Substitutions in an antibody Fv against a Clostridium beijerinckii ferrodoxin

The target is an EFR1 family ferrodoxin from Clostridium beijerinckii, possibly a single domain of it: MIIEEDTILYFSGTGNSLQVANDIARELGNFNLCEITSLVAKEKIKIEGKTLGIVFPVIYNRLPLVVERITKKLEINKDTYVFAVATHGGTPAEVLNKLKKLLQNNNIMLNSGFLLHMPLNNIFAFRSISIEKQNKIFQKKNIK

The starting Fv, numbered sequentially along each chain, is: VH: EVQLVESGGGLVQPGGSLRLSCAASGFTEGYDAFHWVRQAPGKGLEWVASIRGWTGRISYADSVKGRFTISADTSKNTAYLQMNSLRAEDTAVYYCARVGKFGIEYWGQGTLVTVSS VL: DIQMTQSPSSLSASVGDRVTITCRASQSVNYNLAWYQQKPGKAPKLLIYSATYLQSGVPSRFSGSRSGTDFTLTISSLQPEDFATYYCQQTFLSPRTFGQGTKVEIK

Co-folded model of the target and the binder:
Amino acid sequence: MIIEEDTILYFSGTGNSLQVANDIARELGNFNLCEITSLVAKEKIKIEGKTLGIVFPVIYNRLPLVVERITKKLEINKDTYVFAVATHGGTPAEVLNKLKKLLQNNNIMLNSGFLLHMPLNNIFAFRSISIEKQNKIFQKKNIK
Amino acid sequence: EVQLVESGGGLVQPGGSLRLSCAASGFTEGYDAFHWVRQAPGKGLEWVASIRGWTGRISYADSVKGRFTISADTSKNTAYLQMNSLRAEDTAVYYCARVGKFGIEYWGQGTLVTVSS
Amino acid sequence: DIQMTQSPSSLSASVGDRVTITCRASQSVNYNLAWYQQKPGKAPKLLIYSATYLQSGVPSRFSGSRSGTDFTLTISSLQPEDFATYYCQQTFLSPRTFGQGTKVEIK
Repeated sequence: MIIEEDTILYFSGTGNSLQVANDIARELGNFNLCEITSLVAKEKIKIEGKTLGIVFPVIYNRLPLVVERITKKLEINKDTYVFAVATHGGTPAEVLNKLKKLLQNNNIMLNSGFLLHMPLNNIFAFRSISIEKQNKIFQKKNIK
Repeated sequence: EVQLVESGGGLVQPGGSLRLSCAASGFTEGYDAFHWVRQAPGKGLEWVASIRGWTGRISYADSVKGRFTISADTSKNTAYLQMNSLRAEDTAVYYCARVGKFGIEYWGQGTLVTVSS
Repeated sequence: DIQMTQSPSSLSASVGDRVTITCRASQSVNYNLAWYQQKPGKAPKLLIYSATYLQSGVPSRFSGSRSGTDFTLTISSLQPEDFATYYCQQTFLSPRTFGQGTKVEIK
């Protein structure tokens, strides 16, 4: 499977991550919004966009299993910028470090990661993405 | 002001060739993709081909594979469709579309290609 | 290839009516679906992108929705300028296939 556009892969346990993914896609424009559960049956997924986002909830202080599975199936161009957003209800965890390692095992660099405490109050941090180039938002990393 | 202008349509015999151009003007950014979409008289829209700005990836509809070639010249902000081995069923208005950000999408006015003896 | 089945093929309605057009994808396209309006002799005009987002300058009486592989374009109160043919297009994978179109006629 080849997805030609900039893409946000999301998993939405409680609906919060879908809302975040929608808000990011809207602020970045022209993003292919793709639910991770719809892709787990594929053996390989090539994403050819300039940017790949991975948006998911922290569930029981862990990376969701479907997010772990998809990391093994992804193929991207070496210049693709990869970011992740983990949504959480109050106890952040090392899920972004776990994701970074899983992606590294598949030769993918995680360029930036964000932990968002829900309810979502940080939509204005993503507004600058649509006005500014991707590099500016990723320079203001919020990794915890 | 943003414009897309198609040109190069006309009357051609079966087995002949035409080259369509799609000249883009008024754009301040690079393109995500150019698409060619055609519409036979009284019929619906048919996607024909695309070229991606970032990767250069090219895709074709099965109905035109091997006969049509899409290309782009970024220095001229122009996309092309080389149509060879034309058939009567290729008779259509050919539109180009340029995909931008935030659902922004521009279409040209179309150019008519008629394939007839 | 992903097939887009659009229904109805045509309909007649009065000004002020609620009009609903449906489009079904043969496999999942997620939210990657566009709706176009085309008037006779004109190029198509993008109305809805990403299944639910209204394009800038499009009247708010137009809306799009998704339920699985089923997509709906709704015109909440039909106006005389809405006489046109409407197309869906999946924008997920190449080839970027269109539905066959729905002609909306004003009574």

Every structure and outcome here reflects how a prediction model sees the interface, and none comes from an experiment.

Step 1 substitutes R to N at heavy position 57 and L to I at light position 93. Predicted affinity is far lower than for the starting design. In the start, heavy R57 of CDR-H2 lies along target I2, E4 and E48 and forms a salt bridge with E48, while light L93 of CDR-L3 rests against target M1. The variant cannot be placed reliably on the target, so there are no new contacts to compare. Asparagine is much shorter than arginine, and isoleucine branches closer to the backbone than leucine; either difference could matter. The start remains the current lead.

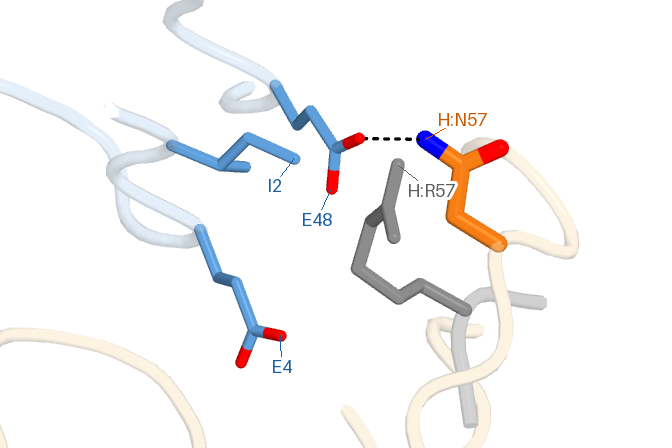
R to N at heavy position 57 with target I2, E4 and E48, showing the old side chain in gray, the new one in orange and the target residues in blue. These views use one predicted model apiece and draw its polar contacts as dashes; the text follows the consensus of the predictions, so the two can differ.

Step 2 pairs R to Q at heavy position 52 with G to D at heavy position 103. Again, predicted affinity drops a long way. Heavy R52 in CDR-H2 normally lies against target E4 and E5, forming a salt bridge with E5, and heavy G103 in CDR-H3 hydrogen bonds through its backbone to target N30. The variant has no dependable binding arrangement. Glutamine gives up charge and reach, and aspartate adds a charged side chain where there was none, but their effects cannot be separated. Neither is kept.

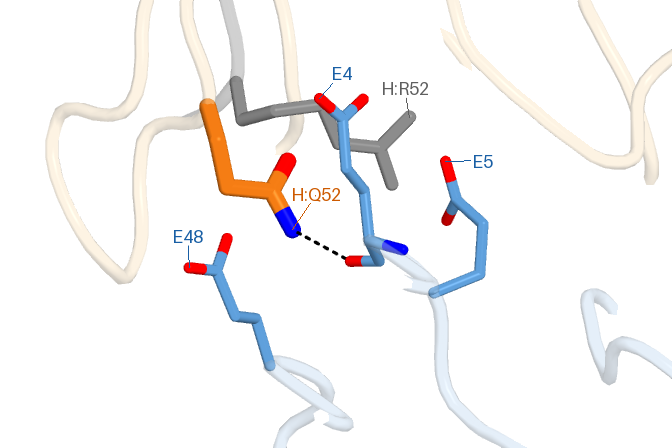
R to Q at heavy position 52, with target E4, E5 and E48.

Step 3 makes a single substitution, R to L at heavy position 52, and predicted affinity is much lower. The position of the Fv on the target is once more uncertain, so a change at this site alone is enough to unsettle the model. Leucine offers the carboxylates of target E4 and E5 neither a charge nor a hydrogen bond, which suggests that this acidic loop needs a polar group within reach. The current lead stands.

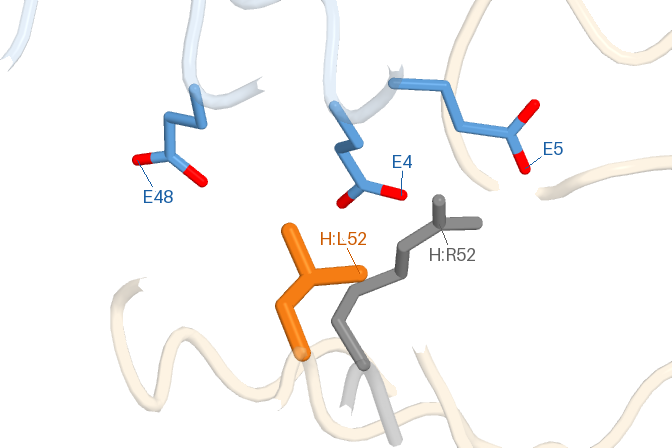
R to L at heavy position 52, with target E4, E5 and E48.

Step 4 is R to P at light position 96, in CDR-L3. Predicted affinity is about the same. The arginine's salt bridges to target E4 and E5 disappear, proline makes no lasting contact, and light S94 loses its hydrogen bond to E4. Elsewhere, heavy W54 gains contact with target G49, light Y31 meets target L18, and heavy K101 forms a hydrogen bond between its backbone and that of target N30. These gains may offset the losses. The proline is not carried forward.

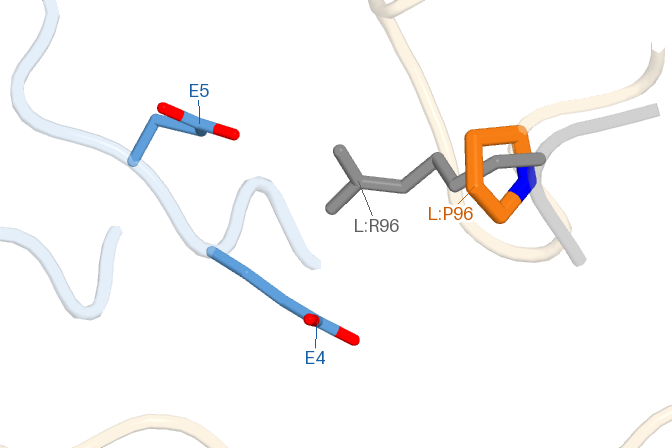
R to P at light position 96, with target E4 and E5.

Step 5 combines Y to H at light position 53 and F to Q at light position 92. The pair has lower predicted affinity. In CDR-L2, the histidine keeps the tyrosine's contact with target R26 and adds a hydrogen bond to it. In CDR-L3, the phenylalanine had covered target M1, I3, N32 and C34, a largely nonpolar patch on the strands, whereas glutamine only grazes target E5, N32 and C34. Losing that cover is the likelier cause, although neither substitution is tested alone. Both are dropped.

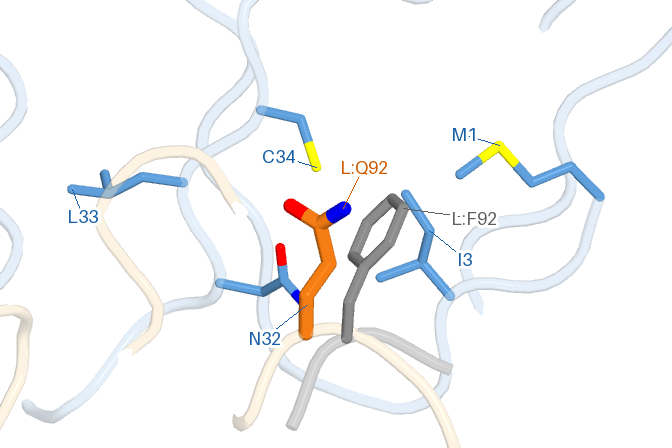
F to Q at light position 92, with target M1, I3, N32, L33 and C34.

Step 6 substitutes R to K at light position 96, and predicted affinity is higher. Lysine holds a salt bridge to target E5, where arginine reached both E4 and E5. Meanwhile, heavy W54 picks up contacts with target E48, G49 and N77. Perhaps the slimmer side chain lets the heavy chain settle closer while preserving a positive charge beside the acidic loop; the local contacts alone do not explain the gain. This variant becomes the current lead.

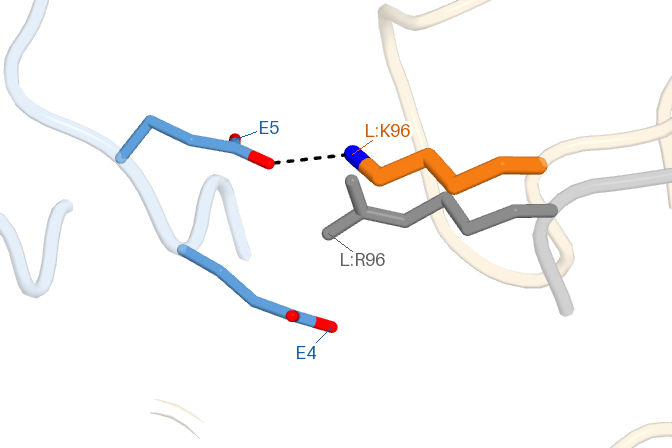
R to K at light position 96, with target E4 and E5.

Step 7 is Y in place of K in CDR-H3, that is, K to Y at heavy position 101. Predicted affinity falls. In the current lead, the lysine lies against target G29, and its backbone hydrogen bonds to the backbone of target N30. Tyrosine keeps no consistent contact, and heavy W54 loses its recent contacts with target E48, G49 and N77. A bulky ring may fit this spot less easily than a flexible chain, shifting the Fv enough to affect another loop. The lysine stays.

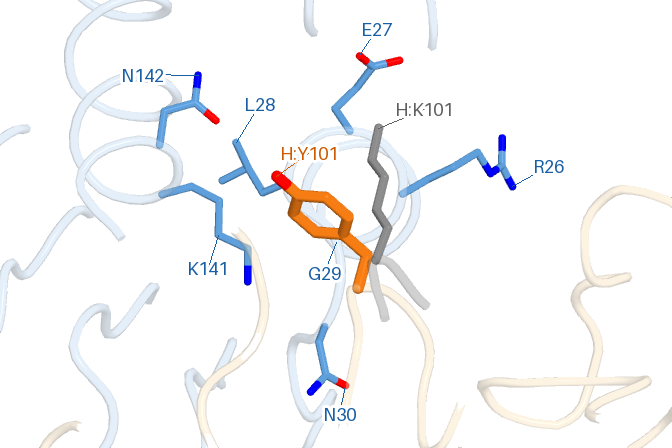
K to Y at heavy position 101, with target R26 through N30, K141 and N142.

Step 8 brings together R to Y at heavy position 52 and T to S at heavy position 55. Predicted affinity rises. Tyrosine lies against target E4 and E5 as arginine did, with a hydrogen bond to E5 replacing the salt bridge. Serine only brushes target E48 and N77, where threonine sat against E48, and light K96 gains a salt bridge to E4. Position 52 thus does not require a positive charge in this setting. A long side chain ending in a hydrogen bond donor may be what counts, since arginine and tyrosine both fit that description, glutamine is shorter and leucine has no donor. The credit belongs to the pair, and both enter the current lead.

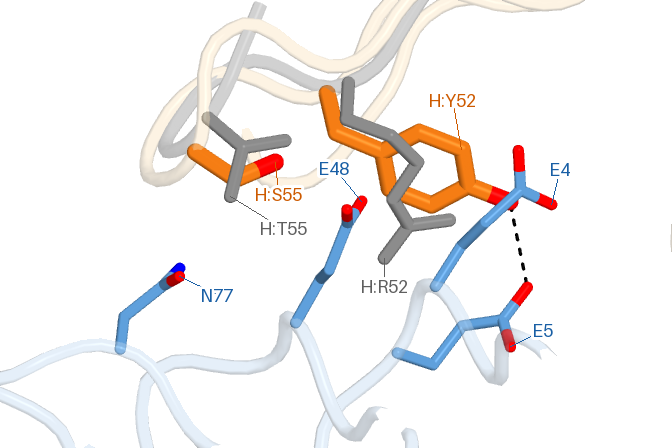
R to Y at heavy position 52 and T to S at heavy position 55, with target E4, E5, E48 and N77.

Step 9 substitutes R to Y at heavy position 57, leaving predicted affinity essentially unchanged. Tyrosine covers the same target residues, I2, E4 and E48, without the salt bridge to E48. Surface coverage therefore seems more important here than charge. That would fit the result with the small asparagine in step 1, though a light chain substitution accompanied it. The current lead retains arginine.

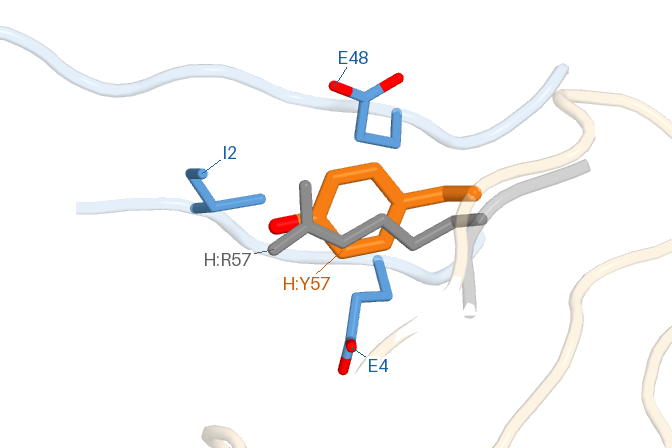
R to Y at heavy position 57, with target I2, E4 and E48.

Step 10 makes N to S at light position 30 and L to Y at light position 93. Predicted affinity comes out lower. The asparagine, in CDR-L1, touches target C34 and hydrogen bonds to the backbone of target E35. Serine still touches C34 but bonds to the backbone of target L33 instead. Tyrosine meets target M1 just as leucine did. These similar contacts give no clear reason for the decline, and neither substitution is adopted.

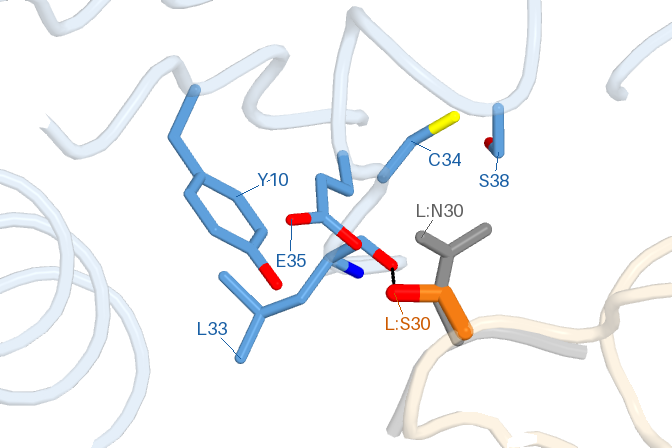
N to S at light position 30, with target Y10, L33, C34, E35 and S38.

Step 11 is Y to L at light position 53. There is little change in predicted affinity. Tyrosine rests against R26 on a target helix, while leucine makes only glancing contact with target N22 and R26. Heavy V99 and G103 also lose their contacts with target N30. The tolerance suggests that the ring at position 53 contributes little, and the current lead is left as it is.

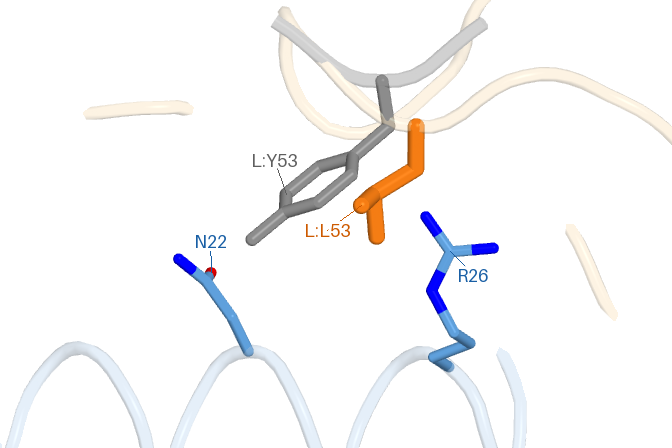
Y to L at light position 53, with target N22 and R26.

Step 12 substitutes K to Y at light position 96, which lowers predicted affinity. The lysine's salt bridges to target E4 and E5 give way to a hydrogen bond with E4, and light S94 loses its own bond to E4. Charge alone cannot account for this position, since proline roughly matched arginine. Lysine's advantage may lie in combining a positive charge with a slender shape, and it stays.

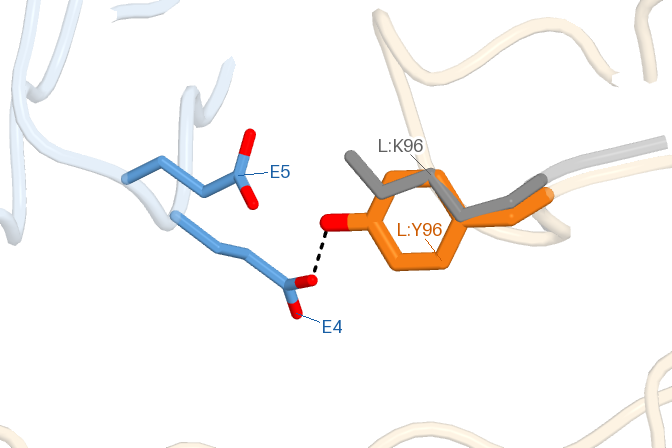
K to Y at light position 96, with target E4 and E5.

Step 13 is N to D at light position 30, and the result is higher predicted affinity. Aspartate keeps the hydrogen bond to the backbone of target E35, adds one to target Y10, and lies against Y10 and L33 in place of C34. The backbone of light T91 also gains a hydrogen bond to target N32. A carboxylate is a good acceptor for a tyrosine hydroxyl, and the added bonding seems to outweigh the nearby negative charge of E35. The aspartate joins the current lead.

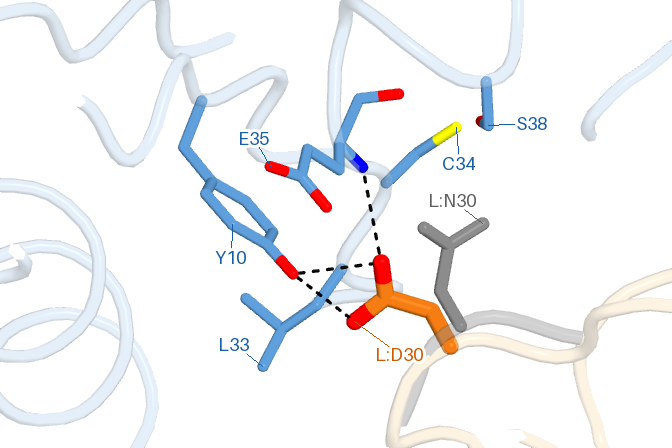
N to D at light position 30, with target Y10, L33, C34, E35 and S38.

Step 14 pairs G to S at heavy position 53 with S to D at light position 94. Predicted affinity is lower. Neither residue at heavy position 53 makes a persistent contact. Light S94 hydrogen bonds to target E4; aspartate bonds to it through its own backbone but brings a negative charge alongside. Light L93 gains contact with target I3, yet hydrogen bonds vanish between heavy Y52 and target E5, heavy S59 and target E4, and light N32 and target N32. Repulsion from the acidic loop is a plausible cause, though losing the glycine could also alter CDR-H2. Both are discarded.

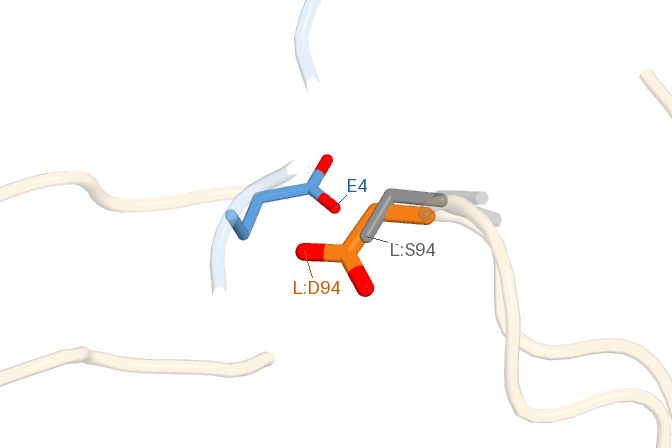
S to D at light position 94, with target E4.

The best design overall is the lead from step 13, carrying heavy Y52 and S55 and light D30 and K96. Its predicted affinity is far higher than that of the start, and its interface is modelled with confidence.

The final sequence is: VH: EVQLVESGGGLVQPGGSLRLSCAASGFTEGYDAFHWVRQAPGKGLEWVASIYGWSGRISYADSVKGRFTISADTSKNTAYLQMNSLRAEDTAVYYCARVGKFGIEYWGQGTLVTVSS VL: DIQMTQSPSSLSASVGDRVTITCRASQSVDYNLAWYQQKPGKAPKLLIYSATYLQSGVPSRFSGSRSGTDFTLTISSLQPEDFATYYCQQTFLSPKTFGQGTKVEIK

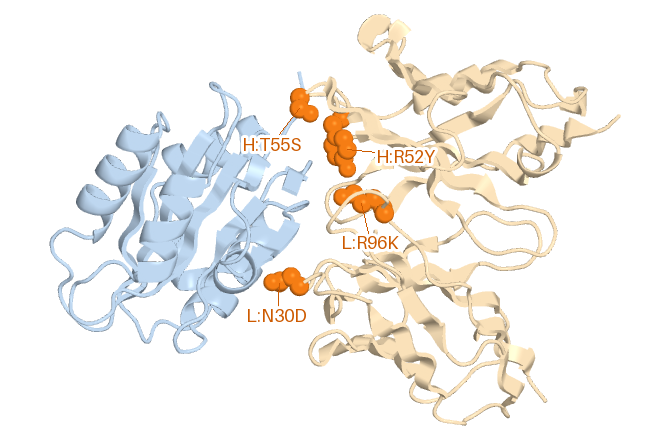
The whole final complex, with the target in pale blue, the binder in pale orange and the side chains that differ from the start as orange spheres.

The predictions favor a binder that surrounds target E4 and E5 with hydrogen bond donors and some positive charge: tyrosine at heavy 52, tested together with serine at heavy 55, lysine at light 96, and serines at heavy 59 and light 94. Beside them, heavy 57 suits a large side chain, either arginine or tyrosine, and heavy W54 covers the target loops around K50 and D79. Along the target strands, the models favor aspartate at light 30 to bond with Y10, and probably a large nonpolar residue at light 92 over M1, I3 and C34. CDR-H3 holds target N30 largely through its backbone, with lysine preferred to tyrosine at heavy 101, while light 53 is more permissive.

The predictions argue against leucine at heavy 52 and tyrosine at heavy 101 or light 96. On the less certain evidence of paired substitutions, they also discourage a short side chain at heavy 57, a polar one at light 92, and an acidic one at light 94 next to target E4.